# Mutations in a minibinder against ADP-ribose pyrophosphatase

The target was ADP-ribose pyrophosphatase, an enzyme that hydrolyzes ADP-ribose. Its site comprised a helix, a neighboring strand and flanking loops rich in acidic residues.

Target sequence: MTIKDTPEEWEIRGTETPFVGNKTSVRTDEVVMPDGSVVRRDYQVHPGSVAVLALDDEDRVLLIRQYRHPVRQKLWEIPAGLLDVPGENPLHAAQRELYEEAHVKAEDWRVLTDVYTTPGGCDEAIRIFLARGLSEAQEERFEVEDEEADMEHARVPVASLVQGVLAGELHNNCLVVGVLSLVAARASGGLDGLRAAEAEWPARPFEA

Starting 70-residue minibinder: GEEKKEILEFLDENPKAKKVVKKYSKLVKKAIDKGNDKDVKYFEKPVFSLLKGNGFESEDDMLEVIEEFQ

Predicted complex (target, then binder):
């Protein structure tokens, strides 16, 4: 395999943060192009995310549904959370988010895939985990906040999700990428060959 | 121990980390009350990981912090 993304950083002559909001900021860099010209690039600064494709023994994926204001829709999604807790390991953040959003624990964790969501306008990197060996939590749920107060849950067969993705009926990026990556992994040698849960993540280094 | 005070100061300065530690400390207490040793370890792990990721090393002091928030 000779096709591989590589890290690189062109010269940044100046930087500013023209907007700081409650959960996001916009950064503007003056970037030197190969021809020597300087261009301004605006992008949203993001802490990164983890998501969990939780697969049960009946070949169903655990989904949540919540309102996403920027797109003015309620989306079916897999559990996900921001990496905005200082020092928190991505695997443990994913385990925490699965527990908090779906009230589920899992015994087997692998990295399913890593993606940049919108690299032309945002620096968000997401690691999507595959979680298996699910069990229901028996403890009381914590109180939910914000959009999570209207959260729905479902367990949906992988085949139904694939049909929904191909029919243009499911739009959450982690769900779409996660389900299709799961199918591709099965076709490419099975799930036990997936990367270890704490595999290196160059886009967002962490201590294992 | 020596790290307990430093951990508490760190948490006071980092509200999101403090929120995680508080939530999981209460889950640890519920697991202890039920005698579920597997769940005790399961809920302690995110707290240990978070604090170790911030340079703290003493699990004994981390346990004292967990008790503080129970």
């Amino acid at each position: 395999m000779t096709i591989k993304d590589t890290p690189e950083e062109w010269e940044i002559r100046g930087t500013e943060t023209p907007f700081v909001g409650n959960k996001t900021s916009v950064r503007t860099d003056e970037v030197v192009m190969p021809d020597g010209s300087v261009v301004r690039r605006d992008y949203q600064v993001h802490p990164g995310s983890v998501a969990v494709l939780a697969l049960d023994d009946e070949d169903r994926v655990l989904l949540i549904r919540q309102y996403r204001h920027p797109v003015r829709q309620k989306l079916w999604e897999i559990p996900a959370g921001l990496l905005d807790v200082p020092g928190e390991n991505p695997l443990h953040a994913a385990q925490r988010e699965l527990y908090e959003e779906a009230h589920v624990k899992a015994e087997d964790w692998r990295v399913l895939t890593d993606v940049y969501t919108t690299p032309g306008g945002c620096d968000e990197a997401i690691r999507i985990f595959l979680a298996r060996g699910l069990s229901e939590a028996q403890e009381e749920r914590f109180e939910v906040e914000d959009e999570e107060a209207d959260m729905e849950h479902a367990r949906v067969p992988v085949a139904s999700l694939v049909q929904g993705v191909l029919a243009g009926e499911l739009h959450n990026n982690c769900l779409v990428v996660g389900v299709l990556s799961l199918v591709a992994a099965r076709a490419s040698g099975g799930l036990d060959g997936l990367r270890a849960a704490e595999a290196e993540w160059p886009a967002r280094p962490f201590e294992a | 121990g020596e790290e307990k005070k430093e951990i508490l100061e760190f948490l006071d300065e980092n509200p999101k980390a403090k929120k995680v530690v508080k939530k999981y400390s209460k889950l640890v207490k519920k697991a202890i009350d039920k005698g579920n040793d597997k769940d005790v370890k399961y809920f302690e792990k995110p707290v240990f990981s978070l604090l170790k990721g911030n340079g703290f090393e003493s699990e004994d002091d981390m346990l004292e912090v967990i008790e503080e928030f129970q």

Binder helix 2 ran from target Asp84 past Arg96 to Phe142 and Glu140, while helix 3 met target Val85, His92, Tyr99 and Lys105. All structures and binding outcomes were predicted by computer, not measured. Each trial mutated the best design so far, initially the starting binder.

## 1. Asn14Trp and Lys16His

Asn14Trp with Lys16His was predicted to weaken binding. Loop residue Asn14 had only grazed target Pro86, whereas Lys16, in helix 2, had formed a salt bridge with target Asp84. The variant could not be placed reliably. A shorter, mostly neutral histidine probably could not keep that bridge, although the bulky tryptophan may have contributed.

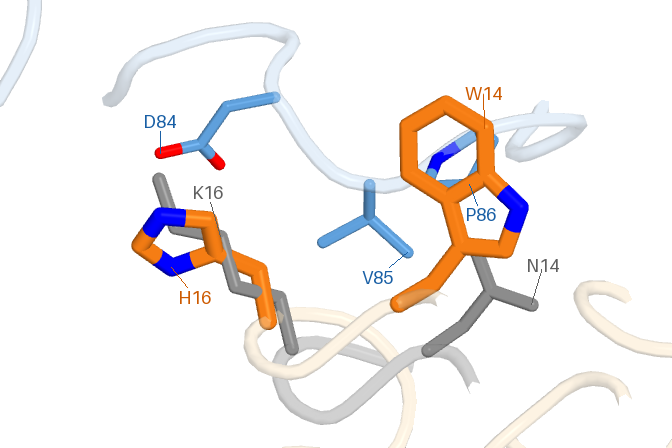
Asn14Trp and Lys16His near target Asp84, Val85 and Pro86, with old side chains gray, new ones orange and target residues blue. Each close-up shows one of several predicted models, with close polar atoms joined by dashes; the discussion ignores those that don't recur across predictions.

## 2. Lys45Gln and Leu50His

The helix 3 mutations Lys45Gln and Leu50His were computed to be unfavorable. Lys45 had rested against target His92, and Leu50 against target Val85. No dependable binding geometry emerged, but polar histidine plausibly suited the nonpolar valine less well than leucine had.

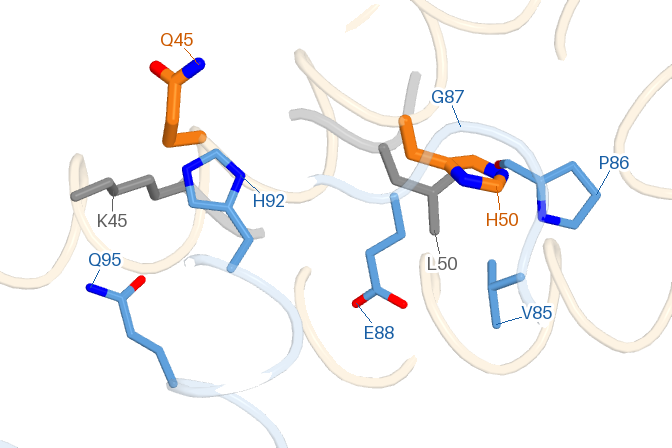
Lys45Gln and Leu50His with target Val85 to Glu88, His92 and Gln95.

## 3. Lys30Asn and Asn54Ser

Lys30Asn with Asn54Ser left predicted binding essentially unchanged and was not kept. Lys30 had formed a salt bridge with target Glu140, and Asn54 a hydrogen bond to the backbone of target Pro86. Both shorter replacements made only glancing contacts, while binder Asn14 settled against Pro86. The lost interactions appeared dispensable or compensated.

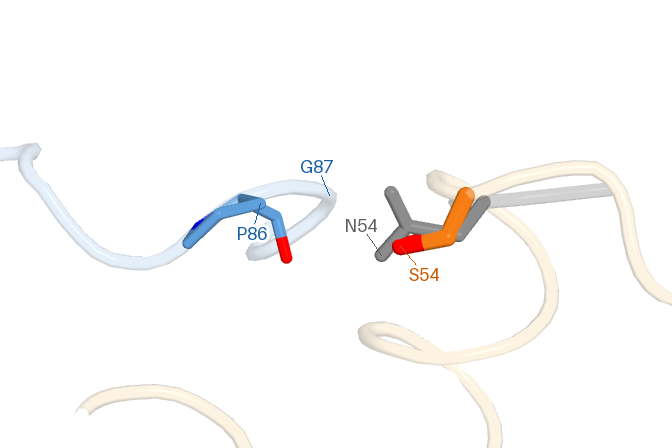
Asn54Ser beside target Pro86 and Gly87.

## 4. Lys16Tyr and Lys23Tyr

Together, Lys16Tyr and Lys23Tyr were predicted to destabilize the complex severely. In helix 2, Lys16 had paired with target Asp84 and Lys23 had lain against target Phe142. The tyrosines' contacts could not be established, but trading positive charges for bulky rings may have fitted these acidic loops poorly.

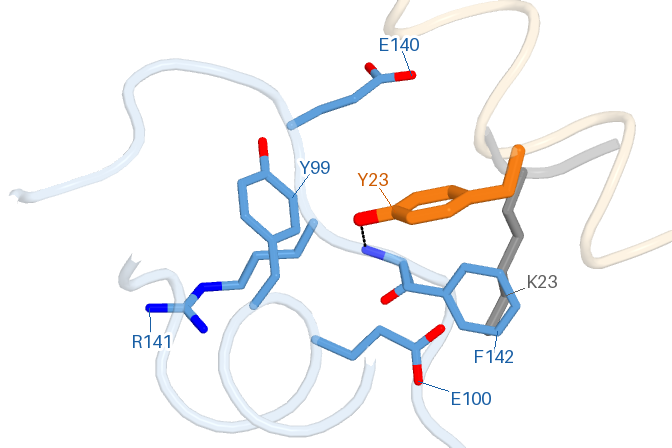
Lys23Tyr with target Tyr99, Glu100 and Glu140 to Phe142.

## 5. Lys16His and Tyr42Met

With Lys16His and Tyr42Met, predicted binding was greatly reduced. The pair removed both the lysine partner of target Asp84 and the helix 3 ring lying against target Lys105, leaving no well-defined complex. Suspicion again fell on position 16, although its effect was not isolated.

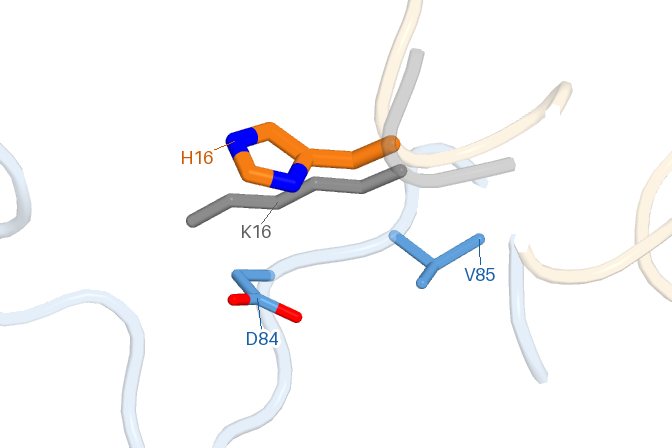
Lys16His beside target Asp84 and Val85.

## 6. Lys23Asp

Lys23Asp was computed to be roughly neutral and was not retained. Like lysine, aspartate contacted target Phe142, but it brought a negative charge near target Glu100, and binder Lys19 lost its salt bridge with target Glu145. This suggested that packing mattered more than charge at position 23.

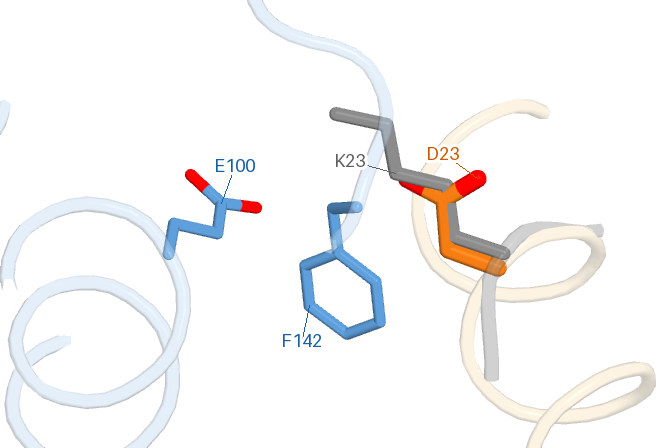
Lys23Asp with target Glu100 and Phe142.

## 7. Asp39Arg

The Asp39Arg variant was expected to be a weaker binder. Asp39, in helix 3, had formed a salt bridge with target Lys105 despite lying near acidic target Glu139. The variant's placement was uncertain, but reversing the charge probably turned attraction to Lys105 into repulsion.

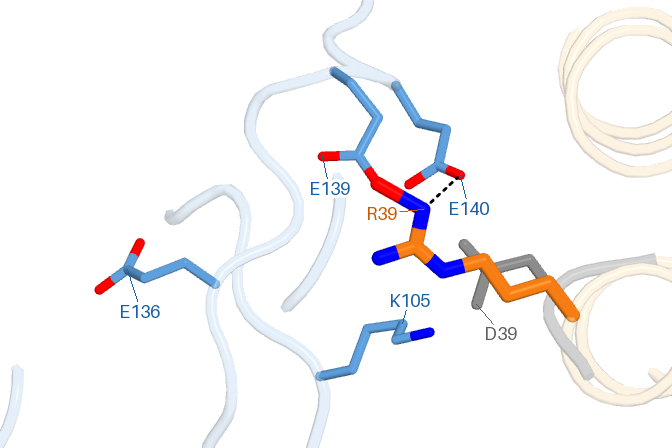
Asp39Arg among target Lys105, Glu136, Glu139 and Glu140.

## 8. Lys45Glu

Lys45Glu was predicted to strengthen binding and was carried forward. Lysine had leaned on target His92; glutamate only brushed it, and neighboring binder Pro46 now packed against the histidine. The benefit may have come from seating this stretch of helix 3 more snugly.

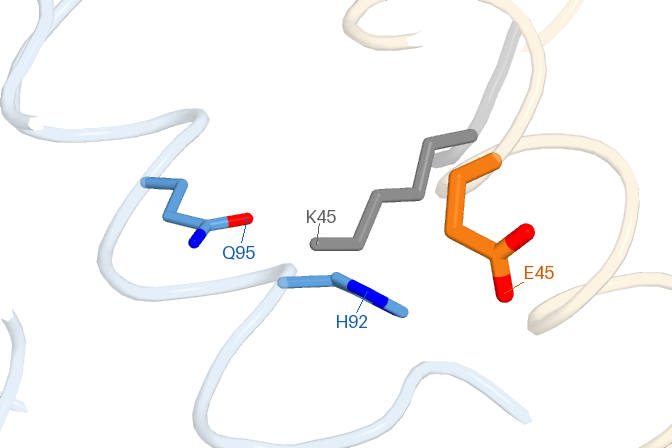
Lys45Glu near target His92 and Gln95.

## 9. Asp39Glu and Glu45Ser

Asp39Glu combined with Glu45Ser reduced predicted binding. The longer Glu39 kept the salt bridge with target Lys105 but approached target Glu139, a repulsion that Asp39 avoided in the best design so far. Ser45, like glutamate, scarcely reached target His92. Either the repulsion or the loss of Glu45 could have been responsible.

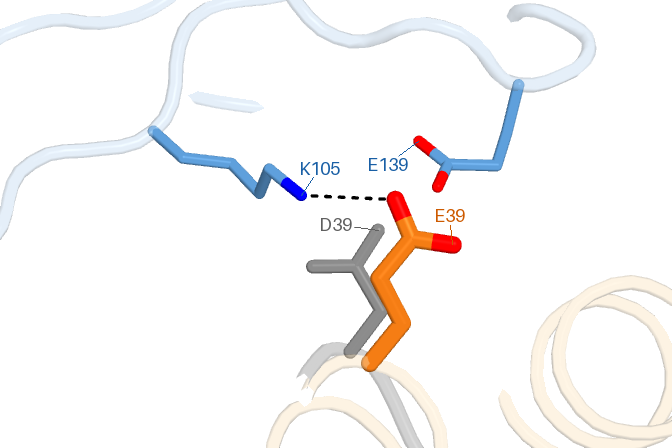
Asp39Glu with target Lys105 and Glu139.

## 10. Lys30Tyr and Lys34Thr

Predicted binding was about the same with Lys30Tyr and Lys34Thr, and neither was adopted. Position 30 lost its packing against target Glu139 and its salt bridge with target Glu140, while position 34 lost faint contact with target Gln138 and Glu139. These helix 2 lysines seemed to contribute little.

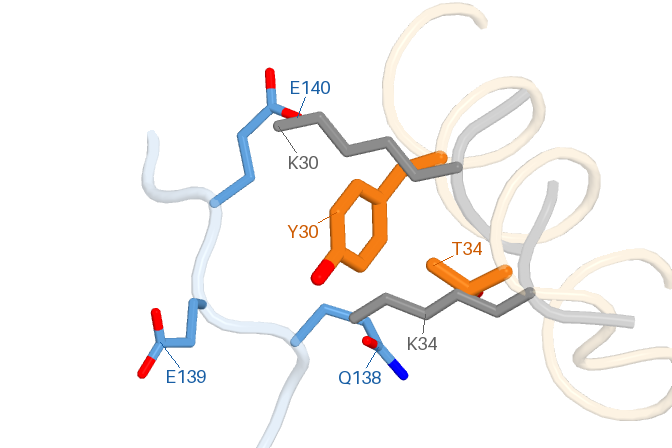
Lys30Tyr and Lys34Thr beside target Gln138, Glu139 and Glu140.

## 11. Leu50Met

Leu50Met made no clear difference to predicted binding, so leucine stayed. Methionine preserved the contact with target Val85 and extended to Gly87 and Glu88. Binder Asn14 also met target Pro86, and binder Lys30 shifted its packing from target Glu139 to Glu140. Either nonpolar side chain apparently covered Val85 adequately.

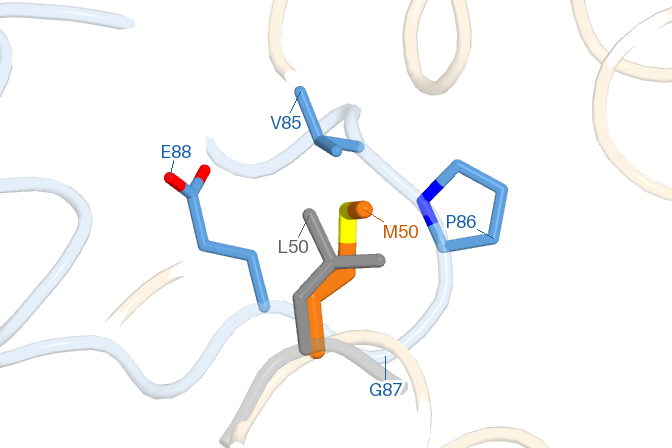
Leu50Met along target Val85 to Glu88.

## 12. Tyr24Phe and Glu45Phe

Tyr24Phe with Glu45Phe was predicted to destabilize the complex. Phe24 lay against target Arg96 as tyrosine had. Phe45 engaged target His92 more fully than glutamate, but binder Pro46 lost that contact, and binder Leu27 and Lys30 stopped packing against target Glu139. The ring at 45 may have displaced Pro46, though the missing hydroxyl at 24 could also have mattered.

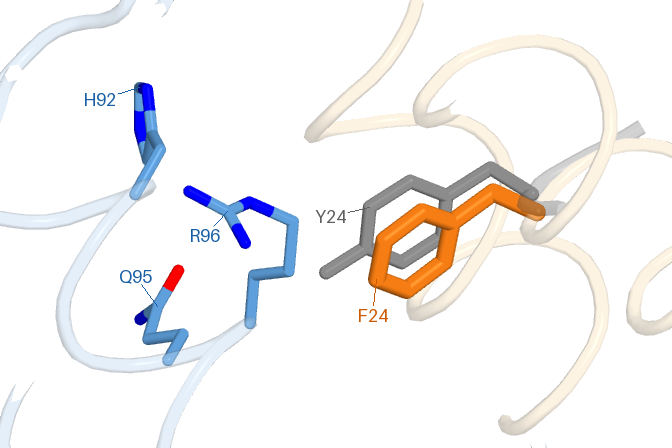
Tyr24Phe with target His92, Gln95 and Arg96.

## 13. Lys16Ala and Asn54Arg

The variant carrying Lys16Ala and Asn54Arg was expected to be a much weaker binder. No trustworthy bound arrangement was found. Alanine could not reproduce the salt bridge with target Asp84, and arginine may have been too long to replace asparagine's hydrogen bond to the backbone of target Pro86.

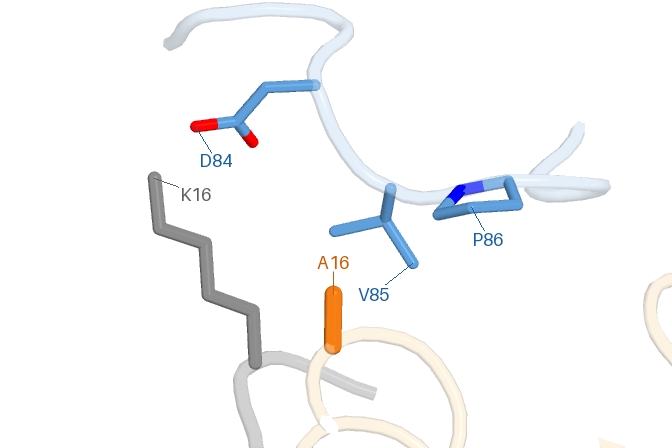
Lys16Ala near target Asp84, Val85 and Pro86.

## 14. Ala17Val and Lys23Glu

Ala17Val with Lys23Glu was computed to be favorable, and both helix 2 mutations were kept. Ala17 had hardly reached target Val85 and Pro86, whereas the larger valine packed against the proline. Binder Leu50 also gained contact with target Gly87. Glu23 stayed against target Phe142 but faced a like charge in target Glu100, with which Lys23 had formed a salt bridge in the preceding best design. Better nonpolar packing plausibly outweighed that cost, although neither mutation was tested alone.

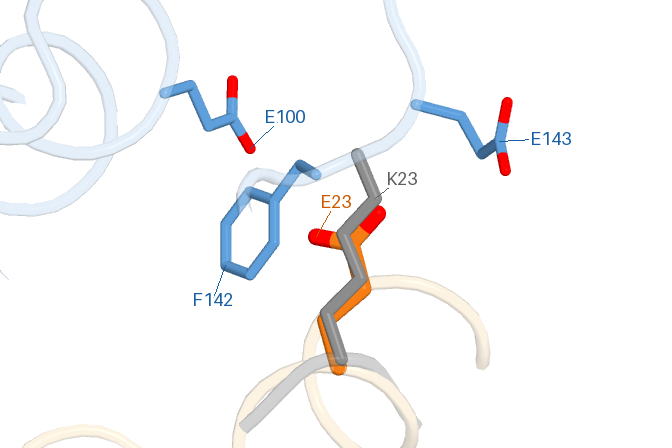
Lys23Glu with target Glu100, Phe142 and Glu143.

## 15. Tyr24His and Lys34Asp

Tyr24His plus Lys34Asp was predicted to stabilize the complex and became the best design so far. The smaller His24 retained contact with target Arg96 and added target Phe142. Salt bridges from binder Lys34 and Lys30 to target Glu139 and Glu140, respectively, disappeared. In helix 3, however, Asp39 and Phe43 gained packing against target Lys105, and Tyr42 hydrogen-bonded to the backbone of target Ala106. The pair may have let the binder settle closer to the strand.

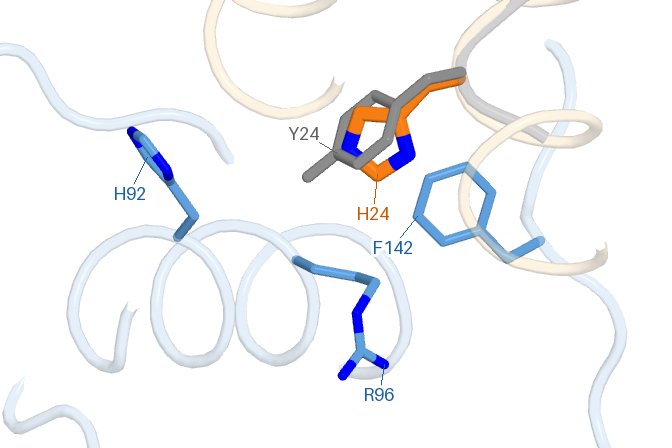
Tyr24His among target His92, Arg96 and Phe142.

## 16. Glu23Ile

Glu23Ile was predicted to weaken binding. Isoleucine removed the like charge near target Glu100 but no longer rested on target Phe142, and binder Tyr42 lost its hydrogen bond to target Ala106. Its branched shape may have prevented the packing that lysine, aspartate and glutamate had all achieved.

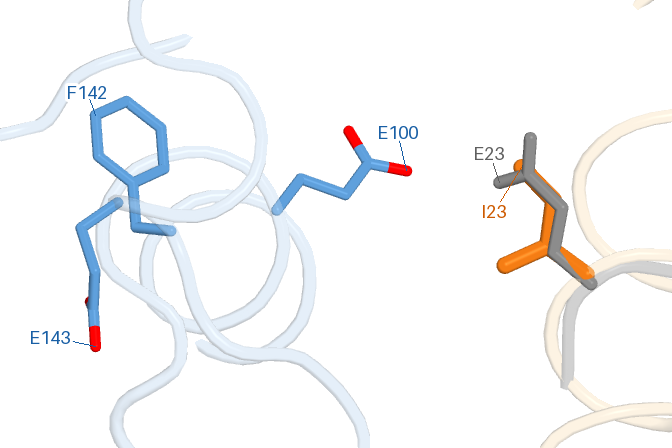
Glu23Ile with target Glu100, Phe142 and Glu143.

## The final design and the target's preferences

The best design overall came from trial 15 and carried Ala17Val, Lys23Glu, Tyr24His, Lys34Asp and Lys45Glu. Its interface was modelled with confidence, and its predicted binding was greatly improved over the start.

Final sequence: GEEKKEILEFLDENPKVKKVVKEHSKLVKKAIDDGNDKDVKYFEEPVFSLLKGNGFESEDDMLEVIEEFQ

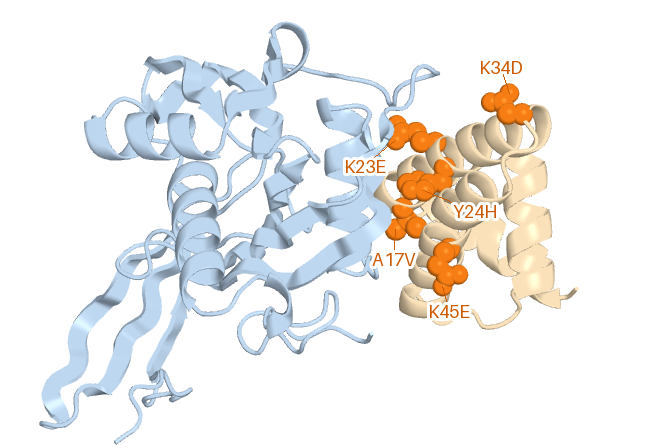
The final complex, with the target pale blue, the binder pale orange and side chains that differ from the start as orange spheres.

On binder helix 2, the predictions favored lysine at 16 opposite target Asp84, valine at 17 against target Pro86, and histidine at 24 against target Arg96 and Phe142. Position 23 accepted either charge when it packed against Phe142. Binder Val20, Leu27 and Phe43, never varied, supplied nonpolar contacts around target Val85 and Tyr99.

On helix 3, they favored aspartate at 39 and tyrosine at 42 against target Lys105, glutamate at 45 with Pro46 against target His92, and leucine or methionine at 50 over target Val85. Salt bridges from binder positions 30 and 34 appeared optional. The predictions argued against arginine at 39, isoleucine at 23 and, on the evidence of paired mutations only, phenylalanine at 45, histidine at 50 or replacing Lys16.